Target: DUF2187 domain-containing protein from Lacticaseibacillus, or possibly one domain of it: MAKITVQPGDVLTAKVHEDMKKQFKGKVMKNYEHAAMLEITEFDAATDGPNIPELNGRIVVSLKNVRAVNGKRVAKGDEVVPVPTEEPETPMRKRA

Starting design, an 80-residue minibinder: SLKKEGERMIRDINRMIDYIPGDKNEEDEPFVVDNPIKRAKKLVKRAKKSKKASKKEVKALKRMAKRMERIKAIIDPKNQ

Co-folded model of the target and the binder:
């Protein structure tokens, strides 16, 4: 069991049937805490081509739906997490 | 027109994706993630009532509105 990190520039393979009928690949443009925004780079054109303009070529996926990172398969039990690449500021958030 | 409204929805999706919570460098009104969703839902209602939009166009607008809701749910940890 391993933690697999993702960061901007990584290429993810994901399956998100609500938005795409087939599995697709995308390059990470932005990390969220539990998700990543991908610029779609590979997709099944015959089935998912009409979806690309509606998505503007970009899709936000839950990291739970990632099947591979840079060609490394996500094994059962592995966890996909964002790389902590934030600037080394104090972890304290702004308060009211 | 519906075409202009659809283009606005695409721009709104891009703004939702680019939104960084707590970014105070915005000089305009803070971007509220719910506003594009409310606007999209109202557009769908108007398009359905007006009969100017085809059924395909109304379906596409509804699909985009649902995608906005999924994007919000994904990027807002509170709504996981």
């Amino acid at each position: 069991m391993a933690k697999i990190t993702v960061q901007p520039g990584d290429v993810l393979t994901a399956k998100v049937h609500e938005d795409m009928k087939k599995q697709f690949k995308g390059k990470v443009m932005k990390n969220y805490e539990h998700a990543a925004m991908l610029e779609i780079t590979e997709f099944d054109a015959a089935t998912d081509g009409p979806n690309i303009p509606e998505l503007n070529g970009r899709i936000v996926v839950s990291l739970k739906n990632v099947r591979a990172v840079n060609g490394k398969r996500v094994a059962k039990g592995d966890e996909v997490v964002p790389v902590p690449t934030e600037e080394p500021e104090t972890p304290m958030r702004k308060r009211a | 027109s519906l075409k202009k409204e659809g283009e606005r929805m695409i721009r709104d999706i891009n703004r939702m994706i680019d939104y960084i919570p707590g970014d105070k460098n915005e000089e305009d009104e803070p971007f509220v993630v719910d506003n594009p969703i409310k606007r999209a839902k109202k557009l769908v209602k108007r398009a359905k009532k007006s009969k100017k939009a085809s059924k395909k166009e109304v379906k596409a607008l509804k699909r985009m509105a649902k995608r906005m809701e999924r994007i919000k749910a994904i990027i807002d940890p509170k709504n996981q």

Every structure and outcome here is a computed prediction, with no affinity experiment behind it.

## Variant 1: positions 20 and 75

I20F+I75L ranked better than the starting design and became the incumbent. The start had no reliable placement on the target. Now Leu75, in the binder's third helix, rested against the target's Tyr32 and Val60, a suitably hydrophobic patch, while Phe20 in the first helix made a backbone hydrogen bond to target Lys30. Either replacement, or both, could have settled the pose.

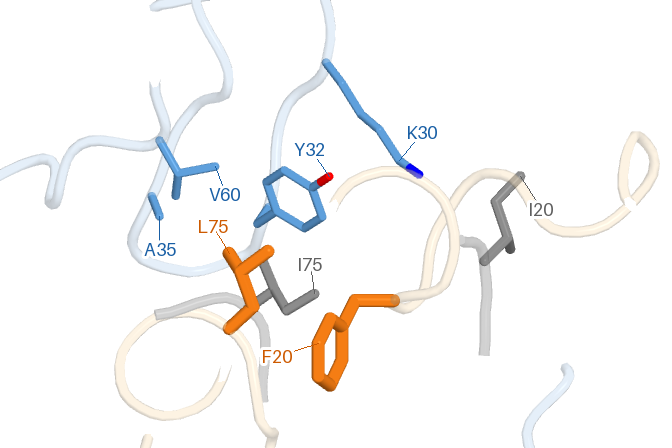
I20F+I75L near target Lys30, Tyr32 and Val60, with old side chains gray, new ones orange and target residues blue. Only one of the repeated predictions is pictured each time, with dashes for its possible hydrogen bonds; the text counts only contacts that most of the models share.

## Variant 2: positions 17, 21 and 60

I17K+P21F+A60I ranked about level with the incumbent and was not kept. Lys17 still touched target Met37, gave up the isoleucine's contacts with Tyr32 and Val60, and hydrogen-bonded to the backbone of Leu55 and Arg58, close to that arginine's positive charge. Phe21 lay against target Met29 and Lys30, covering more than the proline had, while Ile60 only grazed target Glu54. Gains and losses may have cancelled.

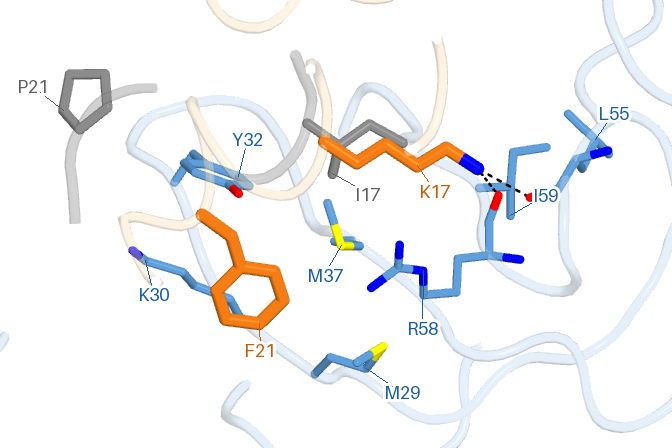
I17K and P21F near target Met29, Lys30, Met37, Leu55 and Arg58.

## Variant 3: position 74

I74R alone was predicted to bind far worse. Ile74, in the third helix, had sat against target Val60, and with arginine there the model could no longer place the binder with confidence. A long, charged side chain is probably a poor partner for that valine's nonpolar surface.

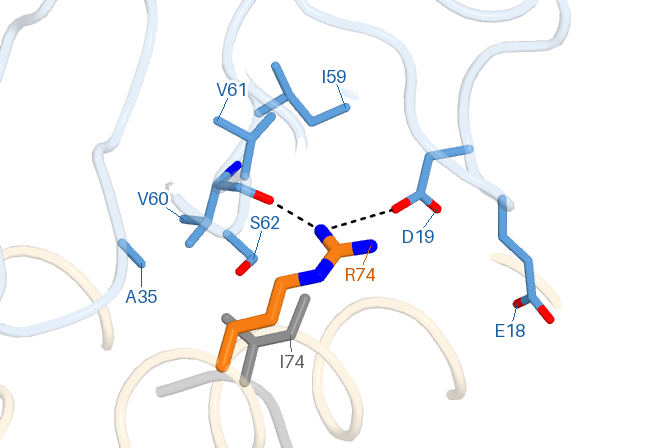
I74R beside target Val60, with Glu18 and Asp19 also drawn.

## Variant 4: positions 17, 35 and 62

With I17K+N35E+K62E, the design was less likely to bind, by the model, and its pose became uncertain. Ile17 had leaned on target Met37 and Val60, whereas the binder's Asn35 and Lys62 had no consistent contact. Since the same lysine had been tolerated in variant 2, suspicion fell on the two glutamates, although neither was tested alone.

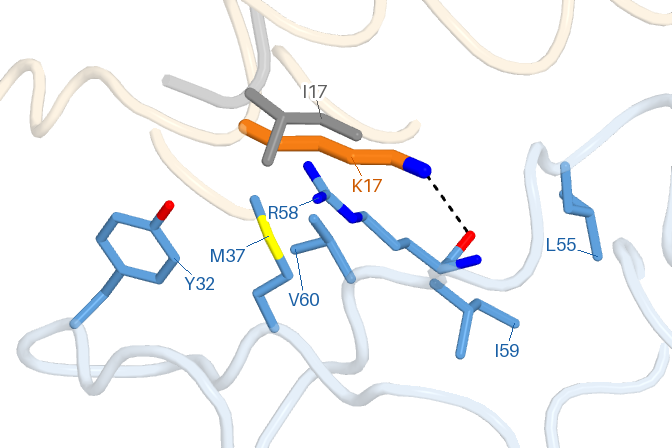
I17K among target Tyr32, Met37, Arg58 and Val60.

## Variant 5: position 70

R70Q was inferior by the score. Arg70, in the third helix, had formed a salt bridge with Asp19 in a target loop, and no dependable pose survived its replacement. Glutamine can donate hydrogen bonds but is shorter and neutral, so this acidic loop seemed to need the charge or reach of arginine.

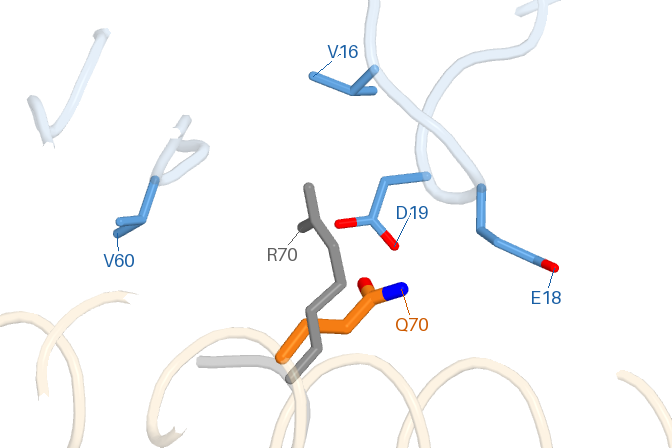
R70Q near target Glu18 and Asp19.

## Variant 6: positions 63 and 67

R63H+R67M ranked far worse, with no clear docking position. On the same helix, Arg63 had paired with target Glu54, and Arg67 had bridged Asp19 and Glu54 while lying against Leu55. Methionine might mimic arginine's aliphatic stem, but neither it nor a mostly neutral histidine offers a full positive charge. The lost salt bridges were the likely cause, though the two effects could not be separated.

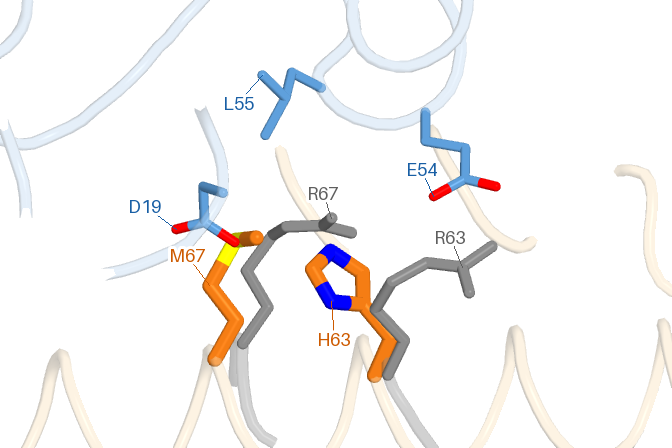
R63H+R67M, laid onto the earlier design's pose, with target Asp19, Glu54 and Leu55.

## Variant 7: position 63

On its own, R63Y was expected to hurt. It removed the salt bridge from binder Arg63 to target Glu54 and left the placement in doubt. Arg67 was still present, which suggested that one arginine was not enough at this glutamate and that a tyrosine hydroxyl was no substitute for the other.

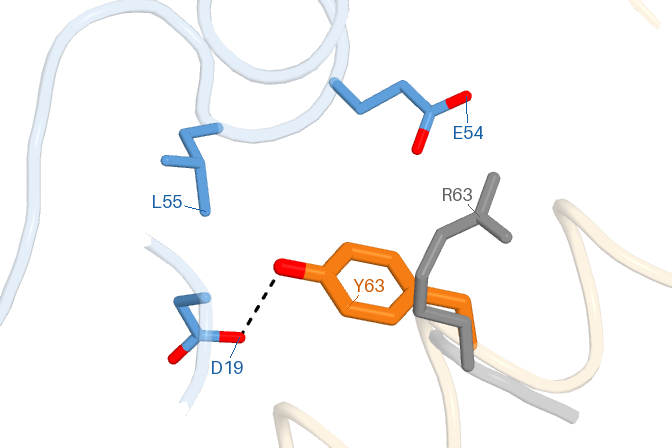
R63Y with target Asp19, Glu54 and Leu55.

## Variant 8: positions 14, 63 and 74

N14R+R63Y+I74K was far inferior by the score, and the binder had no trustworthy pose. The variant again gave up the Arg63 salt bridge and again put a charge where Ile74 had met target Val60. Asn14, in the first helix, had only brushed target Asn56 and Arg58, and an arginine there might have been repelled by the latter. Any of the three could have contributed.

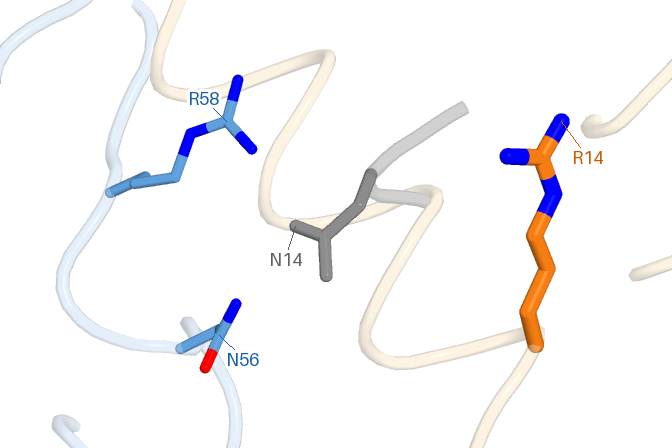
N14R, laid onto the earlier design's pose, near target Asn56 and Arg58.

## Variant 9: positions 20, 21 and 70

The model made F20M+P21R+R70M far less likely to bind and found no convincing placement. Phe20 had made a backbone hydrogen bond to target Lys30, and Pro21 had lightly touched Lys30 and Tyr32, so the new arginine may have met a like charge. Methionine at 70 also removed the salt bridge to target Asp19, a loss that had already accompanied a decline in variant 5.

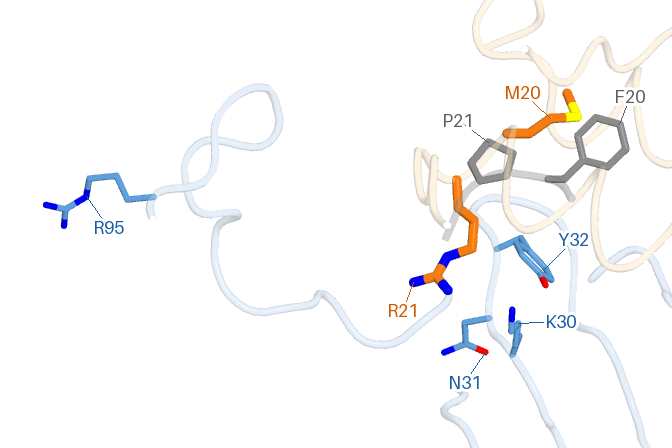
F20M and P21R near target Lys30, Asn31 and Tyr32.

## Variant 10: positions 6, 21 and 22

G6Y+P21F+G22S was predicted to bind better and took over as the incumbent. Gly6 had made no lasting contact, but Tyr6 lay against target Glu54 and hydrogen-bonded to it. Phe21 spread over target Met29, Lys30 and Met37, whose nonpolar stretches suit an aromatic ring, and made a backbone hydrogen bond to Lys30. Ser22, in the following loop, scarcely reached that lysine.

Between them, the binder's Asn14 engaged target Asn56 and Arg58, and Ile17 traded Tyr32 and Val60 for Arg58. Gripping the target at both ends of the first helix plausibly helped, but no single replacement could be credited.

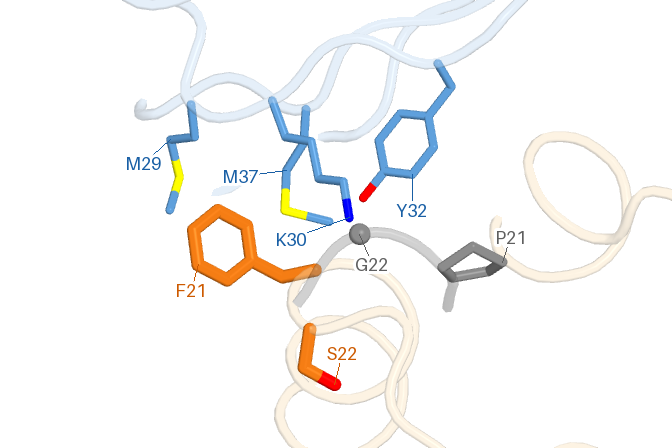
P21F and G22S with target Met29, Lys30, Tyr32 and Met37, the old binder laid onto the new pose.

## Variant 11: position 67

R67K ranked worse than the new incumbent, and the pose lost its certainty. Arg67 had bridged target Asp19 and Glu54, hydrogen-bonded to Asn51 and rested on Leu55. Lysine kept the charge, so charge alone was apparently insufficient. The broad guanidinium group can probably serve several partners at once in a way that a single amino group cannot.

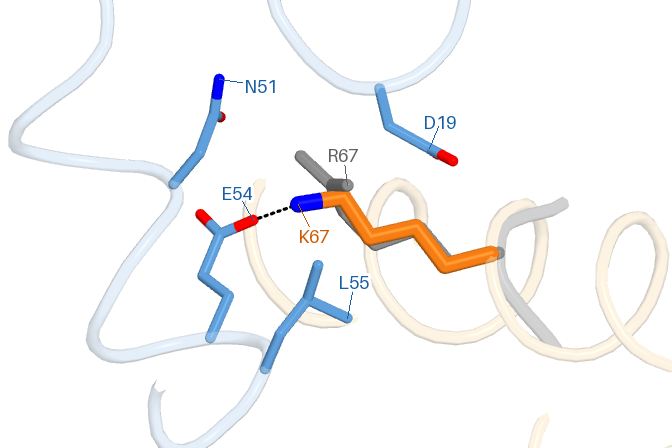
R67K among target Asp19, Asn51, Glu54 and Leu55.

## Variant 12: position 17

I17K, this time by itself, was far superior by the score and became the incumbent. Like the isoleucine, the lysine lay along target Met37 and Arg58, but it added hydrogen bonds to the backbone of Leu55 and Arg58. An amino group suits backbone carbonyls, and this seemed to outweigh the nearby positive charge of Arg58. The binder's Asn14 also switched to a backbone hydrogen bond with Arg58, and Arg67 closed against target Asp19.

Lys17 had made the same contacts in variant 2 without a net gain. Its benefit therefore appeared to depend on context, perhaps on having Tyr6 or Ser22, or on lacking the other replacements in variants 2 and 4.

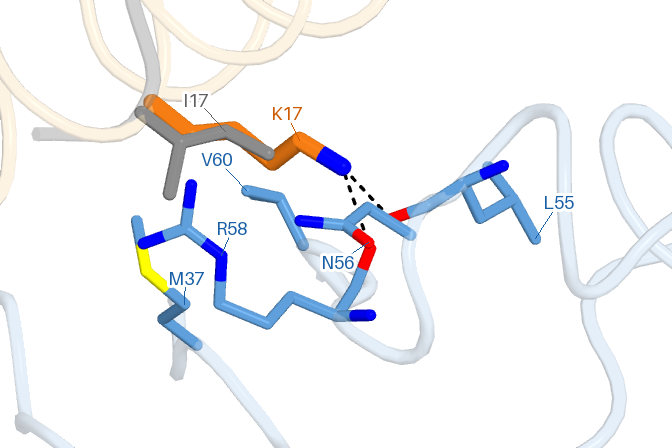
I17K with target Met37, Leu55, Asn56 and Arg58.

## Variant 13: positions 35 and 65

N35E+A65V was predicted to bind worse. Neither position, in the binder's second and third helices respectively, held a contact with the target before or after. Elsewhere, Arg67 no longer packed against target Asp19, and Lys17 was no longer close to the charge of target Arg58. These small shifts did not clearly explain the result.

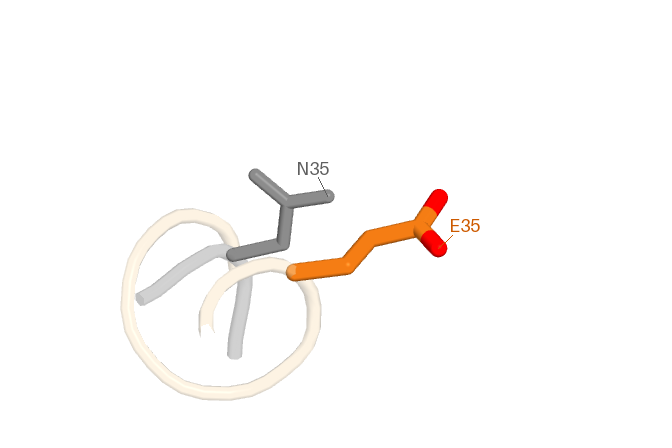
N35E, with no target residue near enough to be drawn.

## Variant 14: positions 17, 20 and 23

K17S+F20L+D23K ranked far worse and could not be docked with any assurance. Serine was presumably too short to reach the target backbone as Lys17 had. Phe20 had by now been making its backbone hydrogen bond to target Tyr32, something leucine could in principle retain. In the binder's loop, Asp23 had formed a salt bridge with target Lys30, so reversing its charge may have added repulsion.

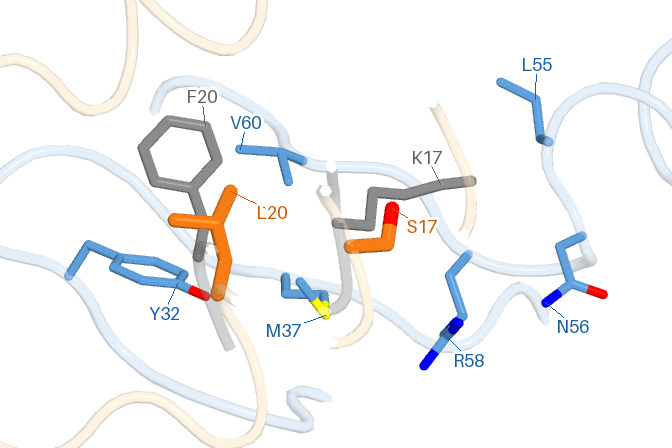
K17S and F20L near target Tyr32, Met37, Leu55 and Arg58.

## Variant 15: positions 20 and 67

F20L+R67Q was expected to hurt badly. Leu20 kept the backbone hydrogen bond to target Tyr32 and even packed against Tyr32 and Met37. Gln67, however, only skimmed target Glu54, Leu55 and Arg58, and the arginine's salt bridges and hydrogen bonds were gone. The pose shifted, taking binder Leu75 off target Tyr32 and Val60 and bringing binder Lys24 near target Lys30. Given variant 11, the loss of Arg67 was the likelier cause, though it was not isolated here.

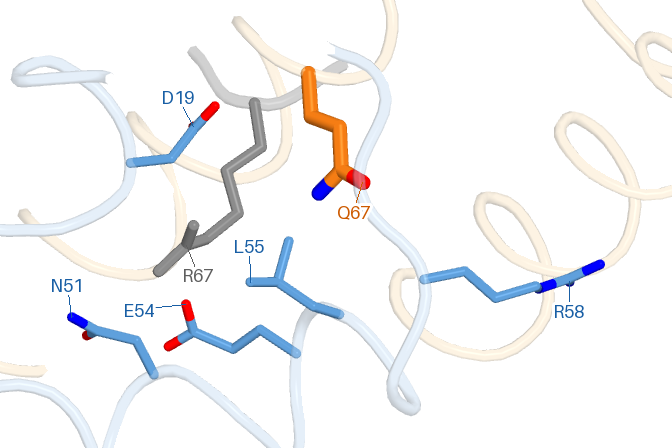
R67Q with target Asp19, Asn51, Glu54, Leu55 and Arg58.

## Variant 16: position 63

R63Y, tried on the current incumbent, was far less likely to bind, by the model. The tyrosine hydrogen-bonded to the backbone of target Glu18 in place of the arginine's salt bridge to Glu54. The binder's Met64 also lost contact with Glu54, and Arg67 lost its hydrogen bond to the backbone of target Asp19. As in variant 7, the ion pair seemed to be worth more than anything tyrosine offered.

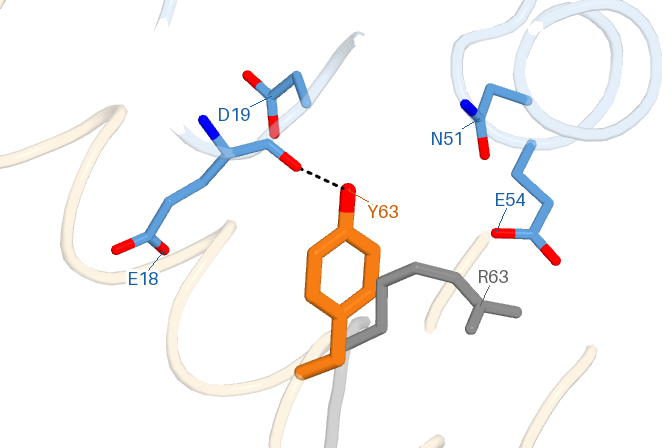
R63Y near target Glu18, Asp19, Asn51 and Glu54.

## The overall best and what the target wants

Variant 12 was the best design, carrying G6Y+I17K+I20F+P21F+G22S+I75L. It ranked far better than the start, and its predicted interface was confident.

Final sequence: SLKKEYERMIRDINRMKDYFFSDKNEEDEPFVVDNPIKRAKKLVKRAKKSKKASKKEVKALKRMAKRMERIKAILDPKNQ

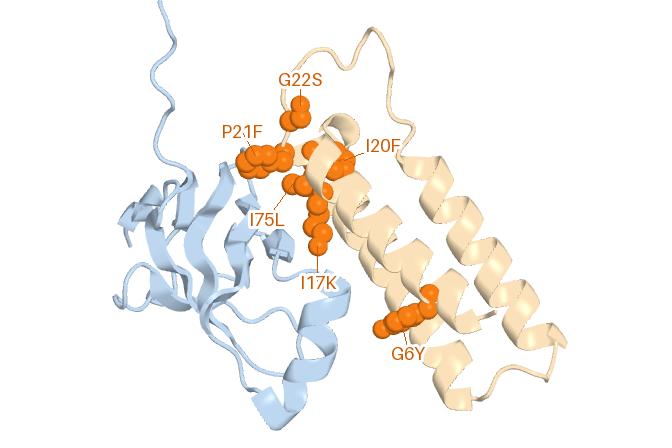
The whole final complex, with the target pale blue, the binder pale orange and side chains that differ from the start as orange spheres.

The predictions favored a binder that met the target's Asp19 and Glu54 with arginines at 63, 67 and 70 of its third helix. Each ranked worse when replaced alone, and at 67 even lysine fell short. Further along that helix, they favored aliphatic side chains, with Ile74 and Leu75 covering target Val60 and Leu75 also reaching Tyr32.

On the first helix, the clearest preference was for lysine at 17, lying along target Met37 and reaching the backbone of Leu55 and Arg58, although it paid off only in the later background. The favored design also had aromatic rings at 6, against target Glu54, and at 21, over Met29, Lys30 and Met37, as well as Phe20 beside Tyr32. All three arrived with other replacements, so their individual worth remained uncertain. Binder Ile10 and Met64 added packing on target Glu54, Asn14 met Asn56 and Arg58, and Asp18 and Asp23 paired with target Arg58 and Lys30 respectively.

The predictions argued against giving up any of the three arginines or putting a positive charge at 74. More tentatively, they disfavored shortening Lys17 or facing target Lys30 with another positive residue, and they showed that replacements away from the interface could still carry a cost.